# Reading an antibody interface on CheD

The target is CheD, a probable chemoreceptor glutamine deamidase. The site studied here is built mostly from loops, mixing exposed backbone with hydrophobic side chains. The binder is an antibody Fv, numbered sequentially along each chain.

Target sequence: MGEMIKVGMADMNVCKPPDSITTLGLGSCVGIVLYDPGKKVSGMVHVMLPDSTKIKNNENIAKFADTGIDELVRRLLVLGATRSSLVAKIAGGAQMFAFSSNNDMLRVGERNVEATKEKLNSLRIPILAQDTGLNYGRTIEFNPESSELLIKSVGKPQKKI

Starting design: VH: EVQLVESGGGLVQPGGSLRLSCAASGFKGYDFIMHWVRQAPGKGLEWVASIMDLLDATSYADSVKGRFTISADTSKNTAYLQMNSLRAEDTAVYYCARLAIIFGYDPDQDETSFDYWGQGTLVTVSS VL: DIQMTQSPSSLSASVGDRVTITCRASQSIGDGLAWYQQKPGKAPKLLIYSADTLQSGVPSRFSGSRSGTDFTLTISSLQPEDFATYYCQQLYDLPLTFGQGTKVEIK

This is the structural model for those sequences.
């Protein structure tokens, strides 16, 4: 029986069986899982913001989609993942106190999802599944043995993607 | 317990300056988002300015652009409103408020309350 | 700017009455509307967000609804503590404009 590794906001970690990895309370943040299904090496980053170049206090590289994804890839390669085998599953990016908005200041969830997809596409890492947007929070758990991402939301049935 | 406390109001002549403070306590520190909303005597609510420190973003109502500056010192959990070139129509009670955009939350705590207001501070601009 | 036209500007009602207040947005704002209650000398208090979602701790006699750009706050059975001024605010786009307010007075 393995441990559940918890990833905090603006943080990341890596995981192999028998352990699993989780992050709690995704609102406008995006939880990004990268993994090598053959080697069963995985990691998760909980990003808050889309673009480190737009923020003066950007020393925390896990906070941003652009820098957080790069670092997570680096850590997975160190653990023996094959670069060409990396795939992704993502969740979050909600507008929880929801108002539809054209204003960038108010569209943080949508911007995070867009930046995440753009960054993964530029790295040629396929997104195999996603549960993003909408207006509710999510907690996610990834099992590197099964490659399943469990999604928990208040008042909704759990689902695996 | 989450609290917002405004200070710095007072009587000032037209053309003068004041600096308002909004001290926040009881927050988890995930983000620092503050709004200033004012209410002239006997009138309704008017949004004045916003700061989202995490985004390096500020915005202002047209009625105050160029005269007011919102800022934050996150090490003190405090937002400021620097008000310059004050006019009689700026006379109002000034509230600071937090209207949250939820980046992340702790599902084990009741953090669904994201609309907090201070008690207000009165600014009177009169000769 | 998005204008919020709130009506009526005031009303008189008795305890137990059903009270309805409306806000009309000058353009589509989706569900990006909040309702506030304000008592004299106090800060506003959030009642409803996302047009129809009740804030934690707010009594169930308060409800919100939307039809297009028309938004409604309803108090199903007015209580003595509900005599206050009510405001809508759109949160769709800057500036974050408020309606002019509706004063609910005792008859």
């Amino acid at each position: 029986m393995g441990e559940m590794i918890k990833v905090g906001m603006a943080d990341m970690n890596v995981c192999k069986p028998p352990d699993s990895i989780t992050t709690l309370g995704l609102g406008s943040c995006v939880g990004i899982v990268l993994y090598d299904p053959g080697k069963k090496v995985s990691g998760m980053v909980h990003v808050m913001l889309p673009d480190s170049t737009k923020i003066k206090n950007n020393e925390n590289i896990a906070k941003f989609a652009d820098t957080g994804i790069d670092e997570l890839v680096r850590r997975l390669l160190v653990l023996g993942a094959t670069r060409s085998s990396l795939v992704a599953k993502i969740a979050g990016g909600a507008q929880m106190f929801a108002f539809s908005s054209n204003n960038d200041m108010l569209r943080v969830g949508e911007r995070n999802v867009e930046a995440t997809k753009e960054k993964l596409n530029s790295l040629r890492i396929p997104i195999l599944a996603q549960d993003t947007g909408l207006n509710y929070g999510r907690t996610i758990e990834f099992n590197p043995e099964s490659s399943e991402l469990l999604i928990k939301s208040v008042g909704k049935p759990q689902k695996k993607i | 317990e989450v609290q917002l406390v405004e200070s710095g109001g007072g009587l000032v002549q037209p053309g003068g300056s004041l600096r308002l403070s909004c001290a926040a306590s009881g927050f988890k520190g995930y983000d620092f988002i503050m709004h200033w909303v004012r209410q002239a005597p006997g009138k309704g609510l008017e949004w004045v300015a916003s700061i989202m420190d995490l985004l390096d973003a500020t915005s202002y109502a047209d009625s105050v652009k160029g005269r007011f500056t919102i800022s934050a010192d996150t090490s003190k959990n405090t937002a400021y409103l620097q008000m310059n070139s004050l006019r009689a129509e700026d006379t109002a009670v000034y509230y600071c408020a937090r209207l949250a955009i939820i980046f992340g939350y702790d599902p084990d705590q009741d953090e669904t309350s994201f609309d907090y207001w201070g008690q207000g501070t009165l600014v009177t601009v009169s000769s | 700017d998005i204008q919020m036209t709130q009506s009526p500007s005031s009303l008189s009602a008795s305890v137990g009455d059903r009270v309805t207040i409306t806000c009309r947005a000058s353009q589509s704002i989706g569900d990006g509307l909040a309702w506030y209650q304000q008592k004299p000398g106090k800060a506003p208090k959030l009642l409803i967000y996302s047009a129809d979602t009740l804030q934690s701790g707010v009594p169930s006699r308060f409800s919100g609804s939307r039809s297009g750009t028309d938004f409604t706050l309803t108090i199903s059975s007015l209580q003595p503590e509900d005599f206050a001024t009510y405001y809508c605010q759109q949160l769709y786009d800057l500036p974050l404009t408020f309606g002019q307010g509706t004063k609910v007075e005792i008859k």

All structures and binding outcomes here are computed, not measured. Each trial alters the template, meaning the best design so far, and is compared with it.

## The heavy-chain loops and their neighbours

Trial 1. What happens with leucine in place of heavy-chain Phe103 and serines in place of Tyr105 and Pro107? Phe103 makes backbone hydrogen bonds to target Gly27, Ser28 and Cys29 and touches Met48 and Val108. Tyr105 bonds to target Gly25, and Pro107 rests on Leu24.

Prediction: A large loss, with no reliable pose. Removing three rings may cost this loop both packing and rigidity.

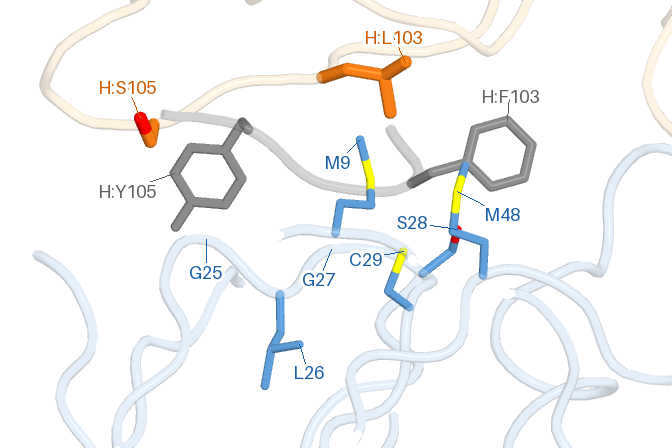
Heavy-chain Leu103 and Ser105, overlaid on the template's pose near target Gly25 to Cys29, with old side chains gray, new ones orange and target residues blue. Dashes in these pictures mark polar contacts in a single prediction; some don't hold up in repeat predictions, and the text doesn't count them.

Trial 2. How about tyrosine in place of heavy-chain Leu54, valine in place of light-chain Asp31 and asparagine in place of light-chain Asp93? Leu54 sits against target Met48, Leu49 and Lys63, Asp31 grazes Ala98, and Asp93 hydrogen-bonds to Asn103.

Prediction: The set is very harmful. No dependable pose emerges, though tyrosine may be too bulky for leucine's spot.

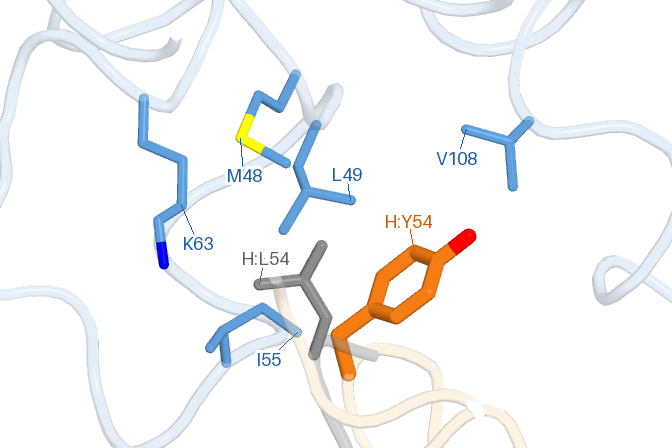
Tyrosine in place of heavy-chain Leu54, near target Met48, Leu49 and Lys63.

Trial 3. What of aspartate in place of heavy-chain Leu54, glycine in place of Asp56 and tryptophan in place of Tyr105? Leu54 and Tyr105 sit as before, while Asp56 touches target Ile55 and bonds to the Lys56 backbone.

Prediction: Binding suffers badly, and the pose is uncertain. Putting charge beside hydrophobic residues and removing a hydrogen-bonding side chain could both contribute.

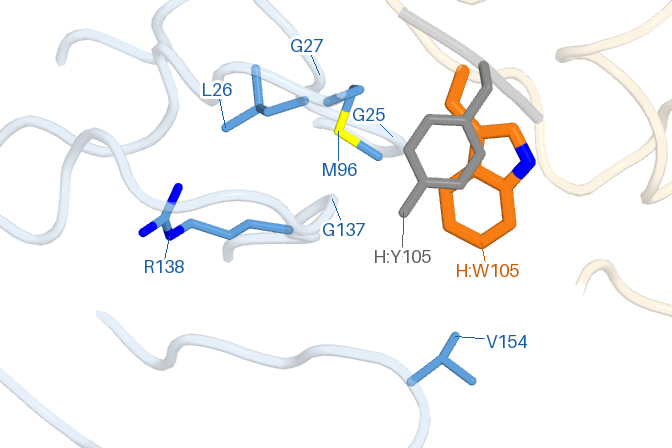
Tryptophan in place of heavy-chain Tyr105, near target Gly25, Met96 and Gly137.

Trial 4. What do phenylalanines in place of heavy-chain Met52 and Ile101 do? The old residues contact target Met105 and Leu106, respectively.

Prediction: The pair is helpful and enters the template. Phe52 reaches both Met105 and Leu106, while Phe101 meets target Phe97. Heavy-chain Ile102 gains target Val108, though heavy-chain Leu55 leaves Leu49. The rings probably cover this hydrophobic surface better, but the credit is shared.

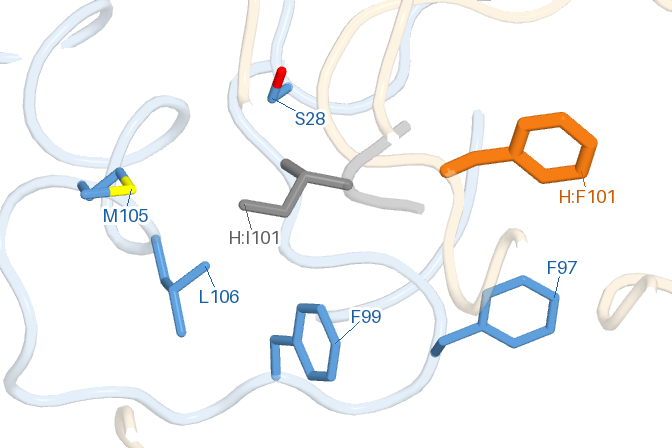
Phenylalanine in place of heavy-chain Ile101, near target Phe97, Phe99 and Leu106.

## Around the target's glycines and hydrophobic patch

Trial 5. What follows from serine in place of heavy-chain Tyr105 and asparagine in place of light-chain Leu91? Tyr105 now lies over target Gly25, Gly27, Met96 and Gly137, bonding to the Gly25 backbone. Leu91 touches target Phe99.

Prediction: A loss. Both new residues only skim the target, and heavy-chain Phe103 loses its bond to Gly27. Glycines leave a flat surface that a ring probably covers better than serine can.

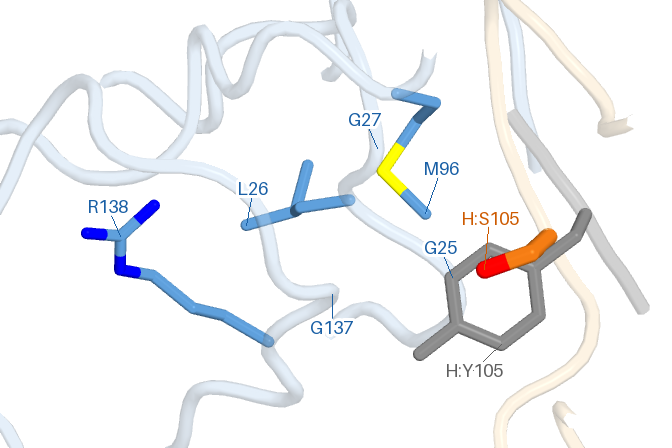
Serine in place of heavy-chain Tyr105, near target Gly25, Leu26 and Gly27.

Trial 6. How does the design fare with isoleucine in place of heavy-chain Phe52 and phenylalanine in place of Leu55? Both old residues touch target Met105, with Phe52 also on Leu106 and Leu55 on Val108.

Prediction: The changes are strongly harmful, leaving no trustworthy pose. Both positions stay hydrophobic, so shape may matter too.

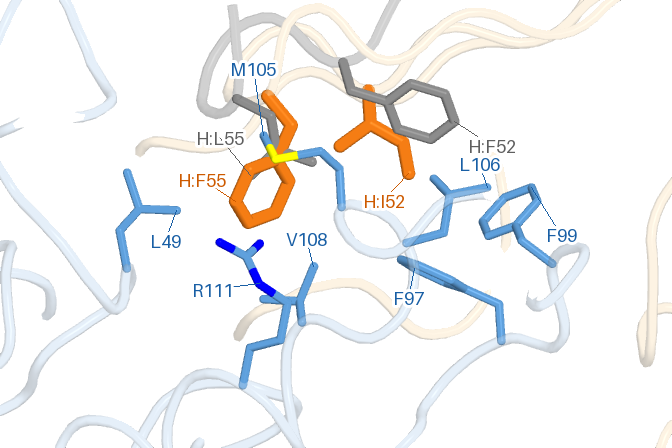
Heavy-chain Ile52 and Phe55, near target Met105, Leu106 and Val108.

## The light-chain edge and the heavy-chain flank

Trial 7. What about tyrosine in place of heavy-chain Gly29, arginine in place of light-chain Gly32 and serine in place of light-chain Tyr92? The glycines brush target Met9 and Ala98, respectively. Tyr92 lies along target Ser100 to Asn102, hydrogen-bonding to Ser101 and Asn102.

Prediction: A steep loss, without a settled pose. Large residues may not fit where the glycines were, and serine lacks tyrosine's reach.

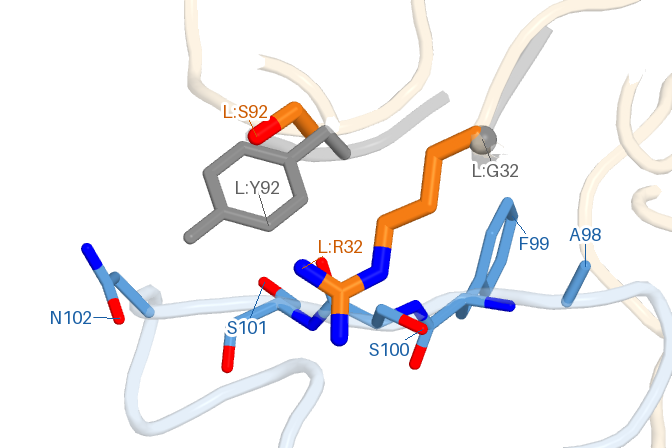
Light-chain Ser92 and Arg32, overlaid on the template's pose near target Ala98 to Asn102.

Trial 8. What comes of tyrosine in place of heavy-chain Leu55 and leucine in place of Tyr105? Leu55 contacts target Met105 and Val108, and Tyr105 covers the glycines.

Prediction: This exchange is very harmful and yields no convincing pose. As in trial 6, a ring at heavy-chain position 55 may crowd the site, although neither trial isolates it.

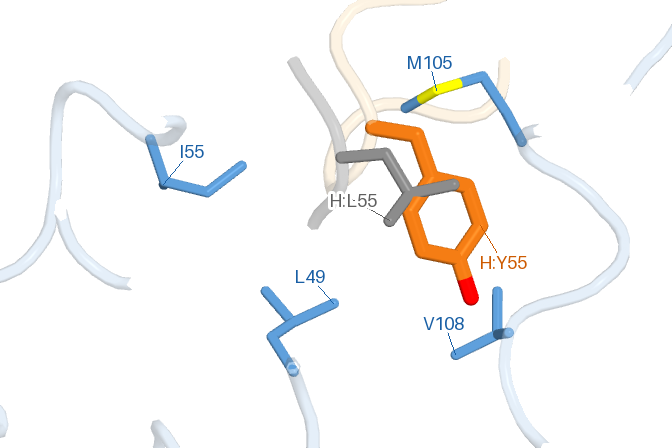
Tyrosine in place of heavy-chain Leu55, near target Met105 and Val108.

Trial 9. What if methionines stand in place of light-chain Tyr92 and Asp93? Together, the old residues hydrogen-bond to target Ser101, Asn102 and Asn103.

Prediction: A large loss, with the pose unresolved. Methionine is a poor hydrogen-bonding partner, which probably ill suits this polar stretch.

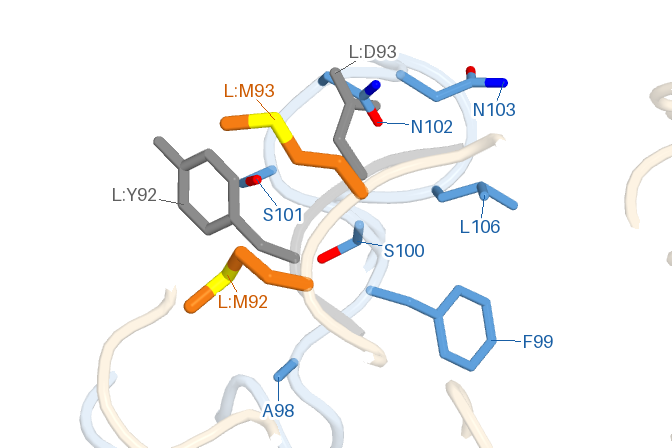
Light-chain Met92 and Met93, near target Ser100 to Asn103.

## The long heavy-chain loop and its surroundings

Trial 10. What is the effect of tyrosine in place of heavy-chain Ala100 and histidine in place of Ile102? Ala100 touches target Phe97 and Phe99. Ile102 contacts Phe99 and Val108, and its backbone bonds to Ser28.

Prediction: The pair is harmful. Tyr100 keeps both contacts and adds a bond to the Phe97 backbone, but His102 only grazes Ser28 and Phe97, and heavy-chain Phe103 loses target Leu49. Two larger residues may disturb the loop's seating.

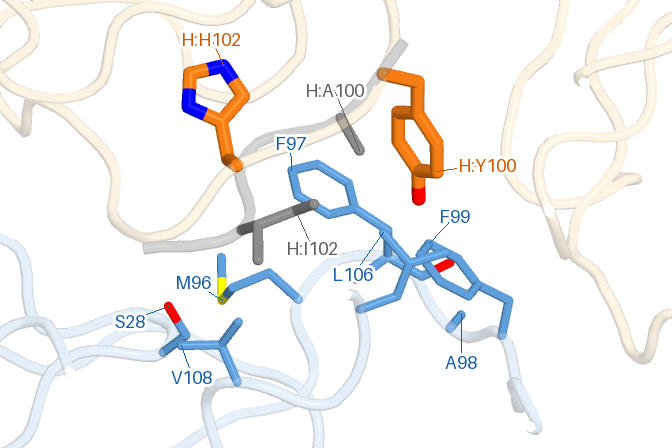
Heavy-chain Tyr100 and His102, near target Ser28, Phe97 and Phe99.

Trial 11. How about phenylalanine in place of heavy-chain Tyr30, glutamate in place of heavy-chain Tyr105 and arginine in place of light-chain Tyr49? These tyrosines cover, in turn, target Met9, Ala10 and Met48, the glycine surface, and Phe97.

Prediction: The loss is severe, and no pose is dependable. Two rings give way to charges, probably a poor match for these uncharged surfaces.

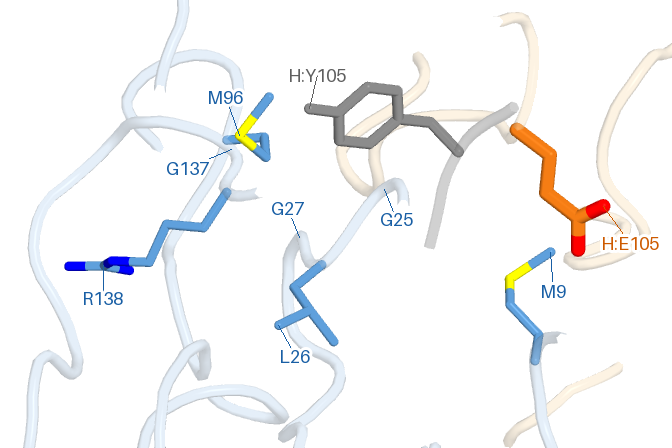
Heavy-chain Glu105, overlaid on the template's pose near target Gly25, Met96 and Gly137.

Trial 12. What do tryptophan in place of heavy-chain Phe52 and lysine in place of Leu55 bring? The old pair covers target Met105, Leu106 and Val108.

Prediction: A major loss, with no clear pose. Tryptophan may be oversized, and lysine brings charge to a hydrophobic patch.

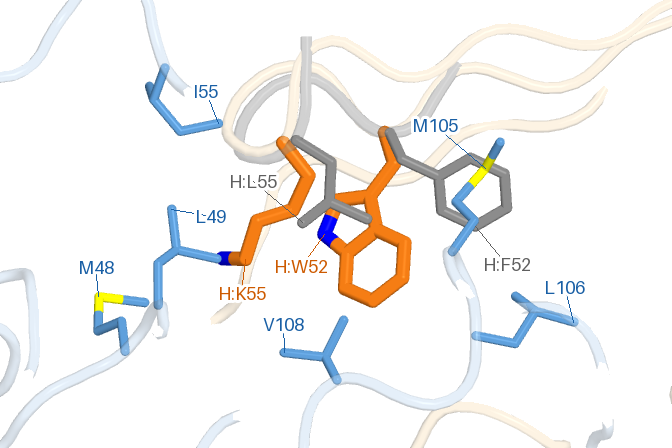
Heavy-chain Trp52 and Lys55, overlaid on the template's pose near target Met105, Leu106 and Val108.

Trial 13. What happens with glutamate in place of heavy-chain Asp56, proline in place of Ala100 and threonine in place of Ile102? Asp56 bonds to the target's Lys56 backbone, Ala100 touches Phe97 and Phe99, and Ile102 contacts Ser28, Phe99 and Val108.

Prediction: A large gain, and all three join the template. Glu56 bonds to the backbones of both Lys56 and Asn57, probably thanks to its extra length. Pro100 makes no lasting contact but may stiffen the loop, and Thr102 meets Phe97.

Nearby, heavy-chain Leu54 gains target Met48, and Phe101 gains Phe99. Heavy-chain Phe103 picks up Leu106 but gives up Met48 and its bonds to Gly27 and Cys29. These mixed contacts don't reveal which change matters most.

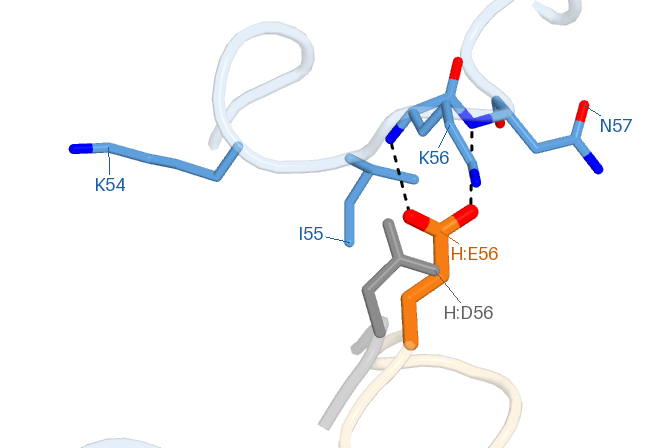
Glutamate in place of heavy-chain Asp56, near target Ile55, Lys56 and Asn57.

Trial 14. What of glutamate in place of heavy-chain Leu54, tyrosine in place of heavy-chain Phe103 and proline in place of light-chain Asp31? Leu54 touches target Met48 and Leu49, Phe103 bonds to Ser28 and contacts Leu106 and Val108, and Asp31 brushes Ala98.

Prediction: The trio is very harmful, and the pose shifts. Glu54 forms a salt bridge with target Lys63, but Tyr103 moves to Gln95, Met96 and Asn135, and Pro31 has no steady partner. Heavy-chain Leu55, Phe101 and Pro107 lose contacts, despite new ones for Phe52 and Phe101. Tyrosine's hydroxyl may be unwelcome in phenylalanine's hydrophobic seat.

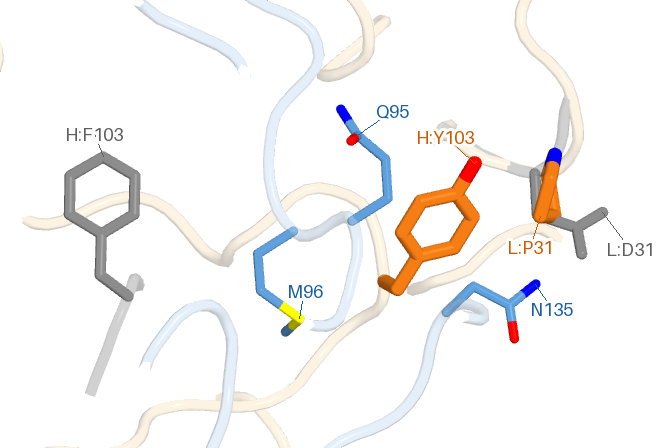
The variant with heavy-chain Tyr103 and light-chain Pro31, shown with target Gln95, Met96 and Asn135 and the earlier binder overlaid on the new pose.

## The whole interface

The best design comes from trial 13 and carries heavy-chain Phe52, Glu56, Pro100, Phe101 and Thr102. It is a large predicted gain over the start, with a moderately confident interface.

Final design: VH: EVQLVESGGGLVQPGGSLRLSCAASGFKGYDFIMHWVRQAPGKGLEWVASIFDLLEATSYADSVKGRFTISADTSKNTAYLQMNSLRAEDTAVYYCARLPFTFGYDPDQDETSFDYWGQGTLVTVSS VL: DIQMTQSPSSLSASVGDRVTITCRASQSIGDGLAWYQQKPGKAPKLLIYSADTLQSGVPSRFSGSRSGTDFTLTISSLQPEDFATYYCQQLYDLPLTFGQGTKVEIK

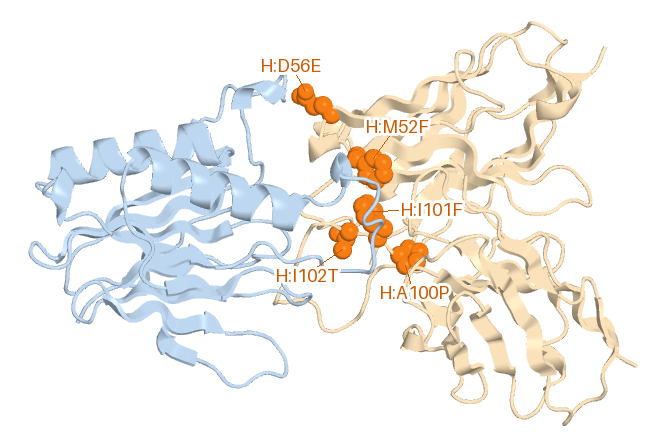
The final complex, with the target pale blue, the binder pale orange and changed side chains as orange spheres.

Every trial combines changes, so advice on single positions is inferred. The predictions favor hydrophobic coverage from the heavy chain: phenylalanines at 52, 101 and 103 against target Phe99, Leu106 and Val108, and leucines at 54 and 55 against Met48, Leu49 and Met105. They also favor keeping heavy-chain Tyr105 over the glycines, Phe103's backbone bonded to target Ser28, and light-chain Tyr49 on Phe97.

At the edges, they favor hydrogen-bonding side chains: heavy-chain Glu56 for the target's Lys56 and Asn57 backbone, and light-chain Tyr92 and Asp93 for Ser101 and Asn103. They disfavor combinations that put charge or rings at heavy-chain 54 and 55, replace Tyr105, enlarge both 100 and 102, or strip the light-chain edge of its polar groups.